The target is an archaeal DUF86 domain-containing protein, or possibly one domain of it. Its site is a mostly helical surface where a hydrophobic patch lies among polar and charged side chains.

Target sequence: MAKPSIKERIDEKIEQIDKFMEELYSSIPQSLELEDYKKDFKLKAICEHYFEKIIEAVEDLAFLVMNHKEFKYPEYENEIFDILYKNKIISEILTKKLKNAKGMRNFIAHQYGKIDDVLVYHAIFEELEKDINEFLDNIKEVMR

Starting minibinder, 84 residues: GVEEIIEILKEIKDIDQAISIGRAMVGHYLKKEDKELYEEVREAMIERSIEELEKALEKLKEKGFSPELIKFVELTLEKLKEHQ

In silico complex, binder last:
Amino acid sequence: MAKPSIKERIDEKIEQIDKFMEELYSSIPQSLELEDYKKDFKLKAICEHYFEKIIEAVEDLAFLVMNHKEFKYPEYENEIFDILYKNKIISEILTKKLKNAKGMRNFIAHQYGKIDDVLVYHAIFEELEKDINEFLDNIKEVMR
Amino acid sequence: GVEEIIEILKEIKDIDQAISIGRAMVGHYLKKEDKELYEEVREAMIERSIEELEKALEKLKEKGFSPELIKFVELTLEKLKEHQ
């Protein structure tokens, strides 16, 4: 059985992210107050799970694109989105938003408790959908 | 609570984490109260502009917003200055 090409792996990762986004946003209300979010143990578990999976997959996709385009490897892990920006794949503003999302995912992994609810709620209900869809559109464009 | 989040933000070394917390807390305290000023603070934090965030902070103080909101903006500003 042949191993998928890096371009096929990029396509598969895009599909995976699209699937995670669809599963998440079809599973939660379009809007919700923070205090109602805090009370809903199952909703919090869903949101935390998908936030982590989506950000991880976005980082994986960025890495695959960097390798496919043969960009210079970053000295530091948190520079992966900066490399995409320097090579005109994503905007400066989107770069900063994705770096913030990665920073938040890393922060939540330390499990600071109740602050995780505020951070995940803010990301899920206010920012993530737009930012991730914009990222995917940018990647699809450069992979044509 | 709020006090715990303030202490966490004071100790954070990673600027990306600090900005994310600051933006989330500003959204929590400001978005429903003053959408225009919320967008000004949010944009300043996304752009990491010390000058624009200082201007927004002065407006928050002039309008008499809560000490908690002021503190989150001040801490985020402090982290930006330390990082740059």

The binder lays its second helix along the site, flanked by its first and third. All structures here are predicted, and all outcomes are computed from their interfaces rather than measured. Each trial makes substitutions in the parent, the best binder so far.

The first trial changes lysine 31 to serine and isoleucine 46 to methionine. Lys31 forms a salt bridge with target Glu126, and Ile46 rests against target Ile93 and Lys97. The variant is predicted to be the weaker binder. Its placement is uncertain, though losing a charge pair and loosening a hydrophobic contact could both contribute.

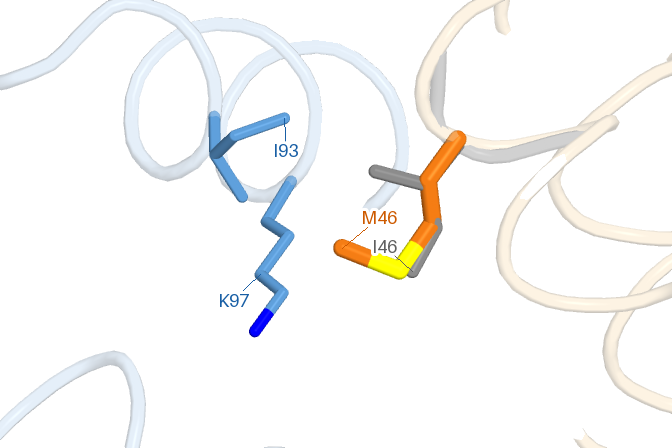
Isoleucine 46 to methionine, overlaid on the parent's pose near target Ile93 and Lys97, with the old side chain gray, the new orange and target residues blue. In every panel, a dashed line is a polar contact in that particular model; the text follows the consensus of the predictions, so the two can differ.

Trial 2 changes isoleucine 8 to lysine and glycine 27 to alanine. Ile8, in the first helix, touches target Phe107 and Tyr112; Gly27, in the second, has no steady partner. In silico, the pair should raise affinity greatly, and this variant becomes the parent. Lys8 keeps Phe107 and pairs with target Asp116, while Ala27 meets target His122. Binder Met25 and His28 settle against target Val118, although some contacts lapse, including the hydrogen bond from binder Arg48 to target Asn100. The salt bridge may help, as may alanine's added methyl and preference for helices.

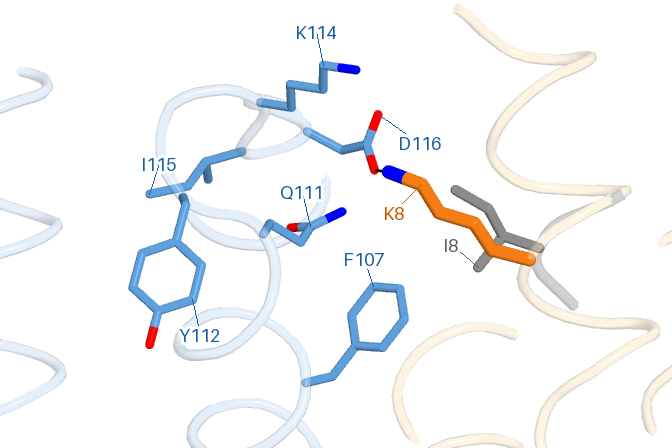
Isoleucine 8 to lysine, near target Phe107, Tyr112 and Asp116.

Trial 3 changes isoleucine 46 to lysine and glutamate 47 to tyrosine in the third helix. Both original residues touch target Ile93, and Glu47's backbone hydrogen-bonds to target Lys96. With these substitutions, predicted affinity falls sharply. No reliable pose emerges; a lysine beside target Lys96 and Lys97 may be repelled.

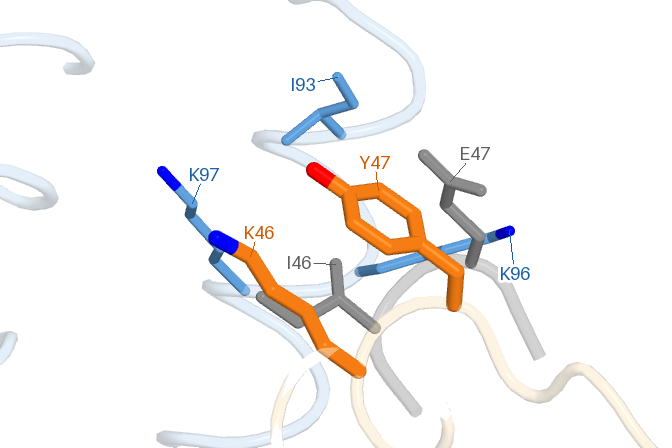
Isoleucine 46 to lysine and glutamate 47 to tyrosine, near target Ile93, Lys96 and Lys97.

Trial 4 changes aspartate 16 to serine and tyrosine 38 to serine. Asp16 lies against target Lys99, while Tyr38 only grazes target His122, Glu126 and Glu127. The variant is expected to be far less able to bind. Its contacts are unresolved, but removing the large ring might weaken the binder's own packing.

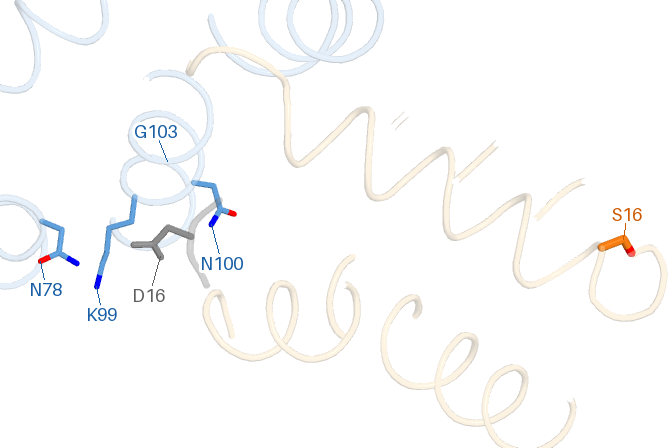
Aspartate 16 to serine, overlaid on the parent's pose near target Lys99 and Asn100.

Trial 5 changes arginine 42 to methionine and glutamate 47 to aspartate. Arg42 pairs with target Glu127, though close to the like charge of target Lys97; Glu47 meets target Ile93 and Lys96. Modelled binding is much weaker than in the parent. The variant cannot be placed with confidence, and losing the salt bridge may outweigh any relief from repulsion.

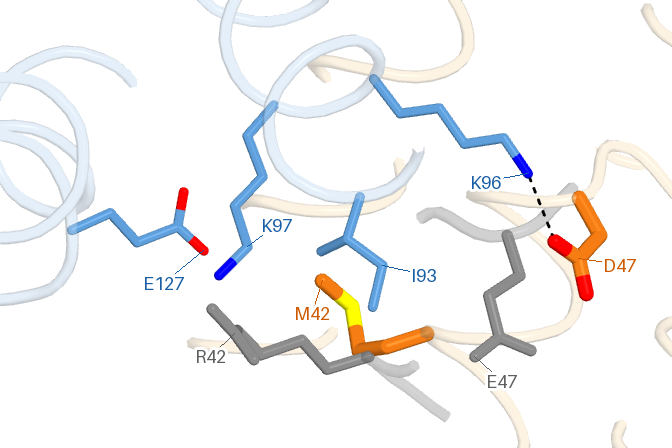
Arginine 42 to methionine and glutamate 47 to aspartate, near target Lys96, Lys97 and Glu127.

Trial 6 changes isoleucine 19 to tyrosine and isoleucine 21 to threonine in the second helix. Ile19 touches target Asn100, and Ile21 sits against target Phe107 and Leu119. This sequence is predicted to bind far more loosely. No dependable pose results. Threonine probably covers the hydrophobic patch poorly, and tyrosine may crowd Asn100.

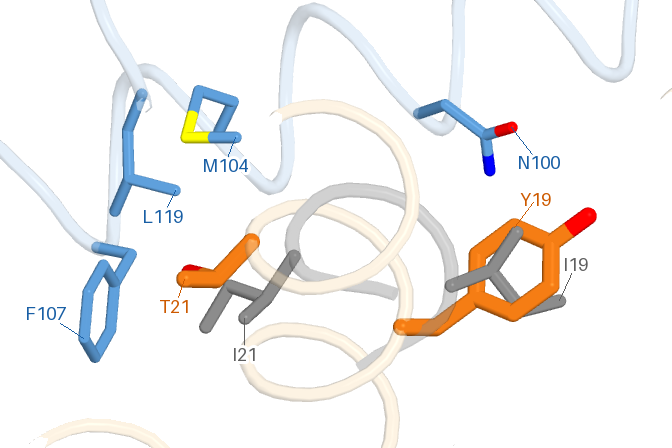
Isoleucine 19 to tyrosine and isoleucine 21 to threonine, overlaid on the parent's pose near target Asn100, Phe107 and Leu119.

Trial 7 changes lysine 32 to glutamate and glutamate 47 to asparagine. Lys32 forms a salt bridge with target Glu33, and Glu47 contacts target Ile93 and Lys96. The variant is computed to be much the weaker binder. Its geometry is uncertain, but the charge reversal plausibly turns attraction to Glu33 into repulsion.

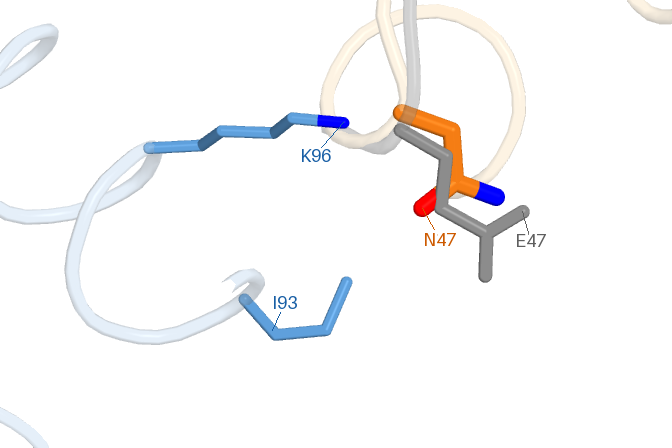
Glutamate 47 to asparagine, near target Ile93 and Lys96.

Trial 8 changes alanine 24 to serine and arginine 42 to histidine. Ala24 nestles against target Leu119 and His122, and Arg42 pairs with target Glu127. In silico, these substitutions should lower affinity steeply. No clear arrangement appears. A hydroxyl may be costly to bury, and the shorter, mostly neutral histidine is unlikely to keep the salt bridge.

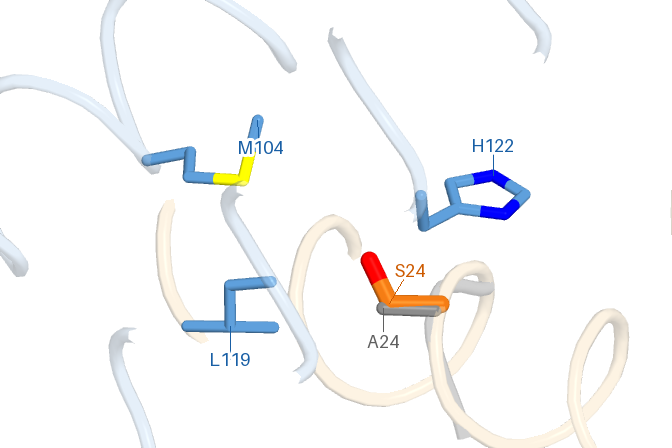
Alanine 24 to serine, near target Met104, Leu119 and His122.

Trial 9 changes glutamine 17 to arginine and tyrosine 38 to glutamine. Gln17 lies over target Gly103 and Phe107, while Tyr38 skims the site's edge. So modified, the binder loses much of its predicted affinity. Its placement is unreliable; arginine may be too long for the close approach over Gly103, or the tyrosine ring may be missed.

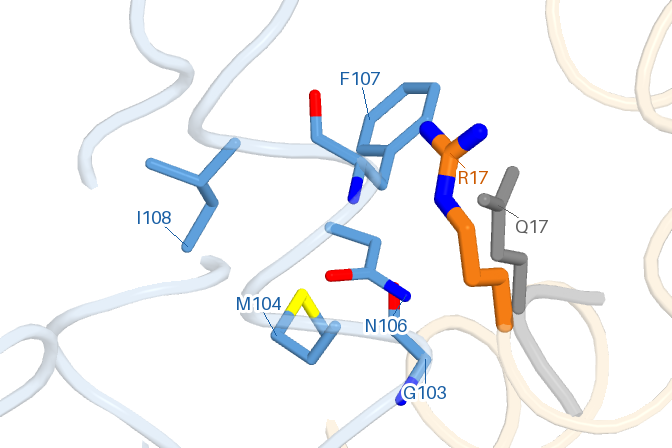
Glutamine 17 to arginine, overlaid on the parent's pose near target Gly103 and Phe107.

Trial 10 changes lysine 8 to isoleucine and serine 20 to glycine. Lys8 contacts target Phe107 and Asp116; Ser20 touches target Met104 and hydrogen-bonds to the backbone of target Asn100. The variant is expected to be about as able to bind, so the parent stays. Ile8 trades the salt bridge for target Tyr112, and Gly20 makes little contact. Binder Gln17 and Ile21 now reach Met104, and Gln17 hydrogen-bonds to the backbone of target Gly103, while packing against target Val118 is lost. This rearrangement may offset the missing polar contacts.

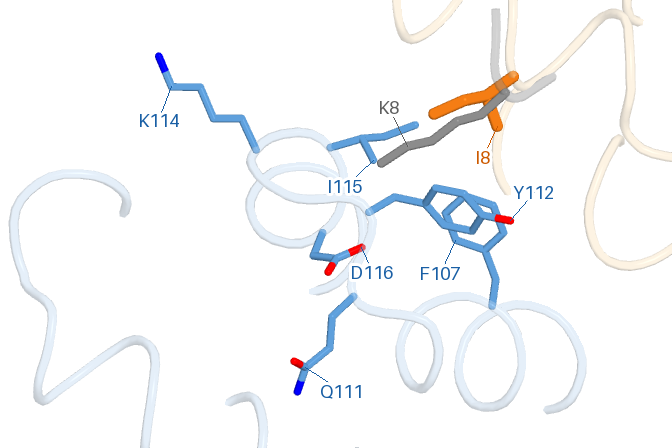
Lysine 8 to isoleucine, near target Phe107, Tyr112 and Asp116.

Trial 11 changes arginine 23 to glutamate and tyrosine 38 to lysine. Arg23 hydrogen-bonds to target Asn100 and pairs with target Glu127, which Tyr38 only brushes. Modelled binding is far weaker than in the parent. Glu23 now faces the like charge of Glu127, and binder Lys32 loses target Glu33. A new salt bridge from Lys38 to target Glu126 apparently cannot compensate.

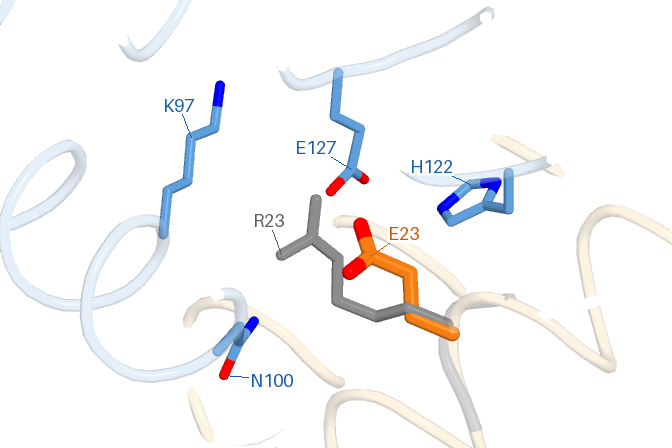
Arginine 23 to glutamate, near target Asn100 and Glu127.

Trial 12 changes lysine 8 to isoleucine and serine 20 to aspartate. Lys8 meets target Phe107 and Asp116, and Ser20 fits against target Asn100 and Met104. This sequence is predicted to bind much more loosely, with no trustworthy pose. It differs from the trial 10 variant only at position 20, which implicates aspartate, probably because it buries a charge in a tight space.

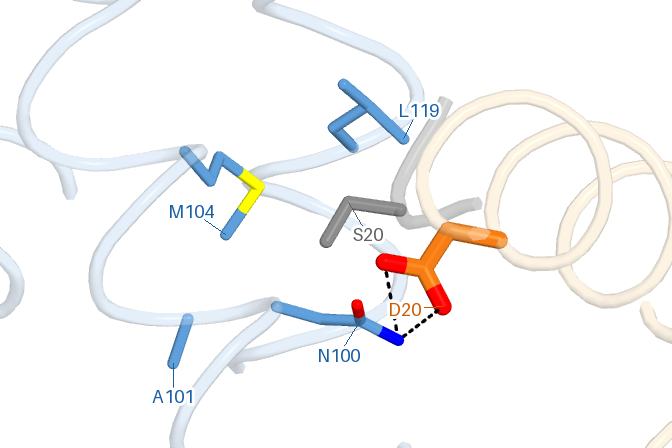
Serine 20 to aspartate, near target Asn100, Met104 and Leu119.

Trial 13 changes arginine 23 to isoleucine and alanine 27 to leucine. Arg23 engages target Asn100 and Glu127, and Ala27 touches target His122. The variant is computed to be the weaker binder by a wide margin. Both new residues contact His122, and Leu27 also reaches target Tyr121 and Glu126, but the arginine's polar contacts and binder Ser20's hydrogen bond disappear. Extra hydrophobic contact seems a poor exchange.

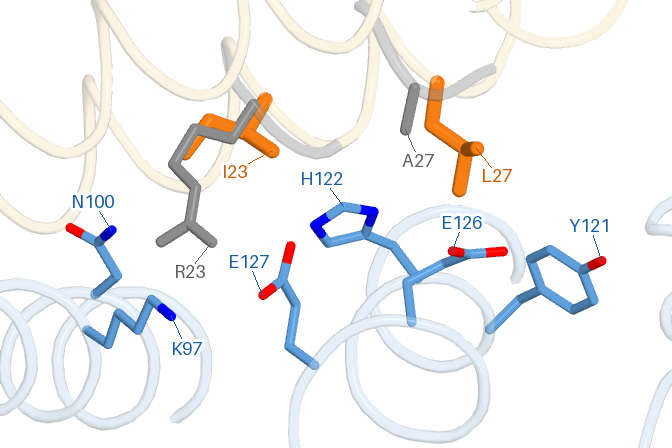
Arginine 23 to isoleucine and alanine 27 to leucine, near target Tyr121, His122, Glu126 and Glu127.

Trial 14 changes alanine 24 to threonine and glutamate 47 to aspartate. Ala24 faces target Leu119 and His122, and Glu47 meets target Ile93 and Lys96. In silico, the pair should lower affinity greatly. The pose is uncertain. Branched threonine may not fit, and both new residues favor helices less than those they replace.

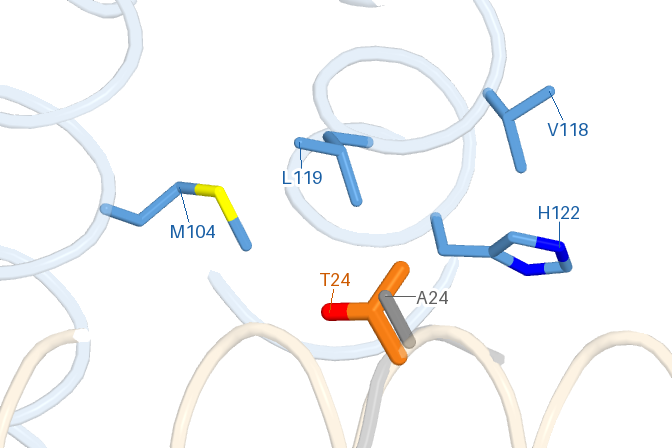
Alanine 24 to threonine, near target Val118, Leu119 and His122.

Trial 15 changes arginine 23 to phenylalanine and methionine 25 to leucine. Arg23 holds target Asn100 and Glu127, while Met25 leans on target Val118. With these substitutions, predicted affinity drops steeply. New contacts cannot be assigned, but losing the positive charge is a likely cost shared by every replacement tried at position 23.

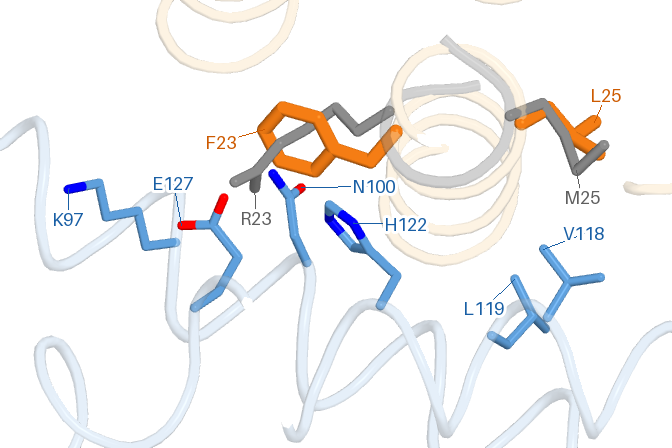
Arginine 23 to phenylalanine and methionine 25 to leucine, near target Asn100, Val118 and Glu127.

Trial 16 changes isoleucine 12 to valine and aspartate 16 to asparagine. Ile12, in a loop, touches target Phe107, and Asp16 touches target Lys99. The variant is expected to be better able to bind, and it becomes the parent. Both positions keep their partners, and binder Arg48 regains its hydrogen bond to target Asn100. A small shift in seating may be responsible, but the contacts do not show which substitution helps.

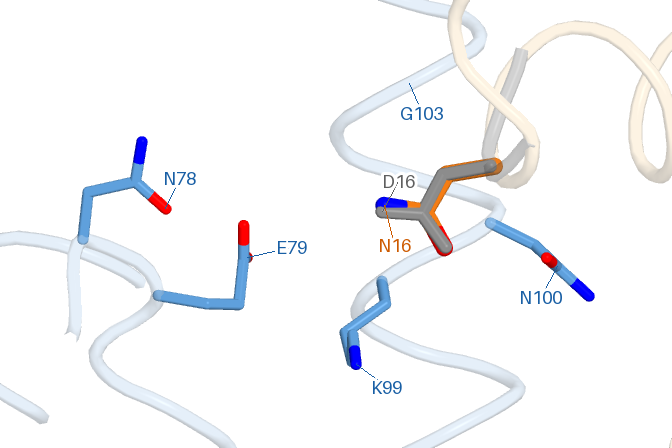
Aspartate 16 to asparagine, near target Glu79, Lys99 and Asn100.

Trial 17 changes isoleucine 5 to valine and glutamine 17 to glutamate. Ile5 touches target Asp116, and Gln17 covers target Gly103 and Phe107. Modelled binding is far weaker than in the parent. No settled pose emerges; glutamate may bury an unpaired charge, and valine may shorten the first helix's reach.

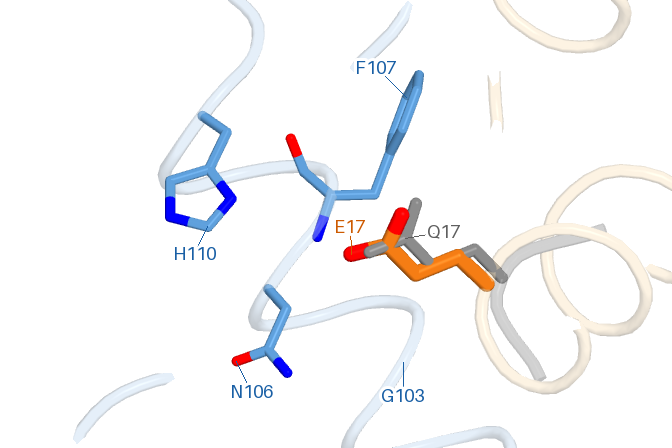
Glutamine 17 to glutamate, near target Gly103, Asn106 and Phe107.

The best design comes from trial 16 and carries isoleucine 8 to lysine, isoleucine 12 to valine, aspartate 16 to asparagine and glycine 27 to alanine. Its interface is confidently modelled, and it is predicted to bind far better than the start.

Final sequence: GVEEIIEKLKEVKDINQAISIGRAMVAHYLKKEDKELYEEVREAMIERSIEELEKALEKLKEKGFSPELIKFVELTLEKLKEHQ

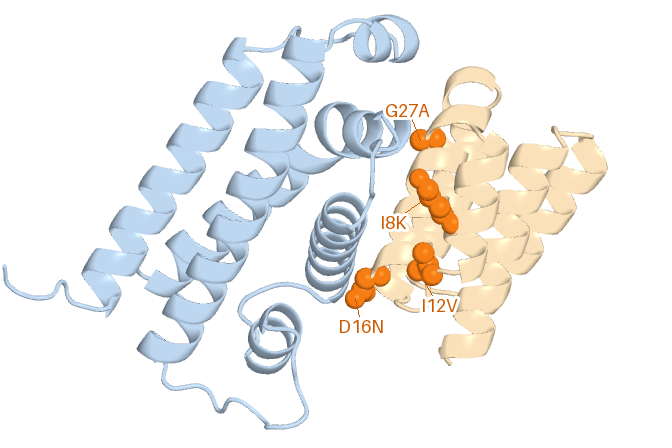
The final complex, with the target pale blue, the binder pale orange and the substituted side chains as orange spheres.

The predictions favor a binder whose second helix lies close to the target, although paired substitutions leave most individual preferences tentative. That helix offers neutral Gln17 to target Gly103 and Phe107, hydrophobic Ile21 to target Phe107 and Leu119, and Met25 to target Val118. Small side chains suit its closest approaches: serine or glycine at 20, and alanine at 24 and 27, against target His122.

Around this center, the predictions favor positive charges facing the target's acids, with binder Arg23 and Arg42 at Glu127 and binder Lys32 at Glu33. Binder Lys8 suits target Asp116 but appears replaceable. Val12 with Asn16 is favored on the binder, as is keeping Ile46 and Glu47 against target Ile93. The clearest thing to avoid is aspartate at binder position 20. The predictions also argue against charge at 17 or 46, acids at 23 or 32, polar residues at 21 or 24, extra bulk at 24 or 27, and removing Arg23, Tyr38 or Arg42 from the binder.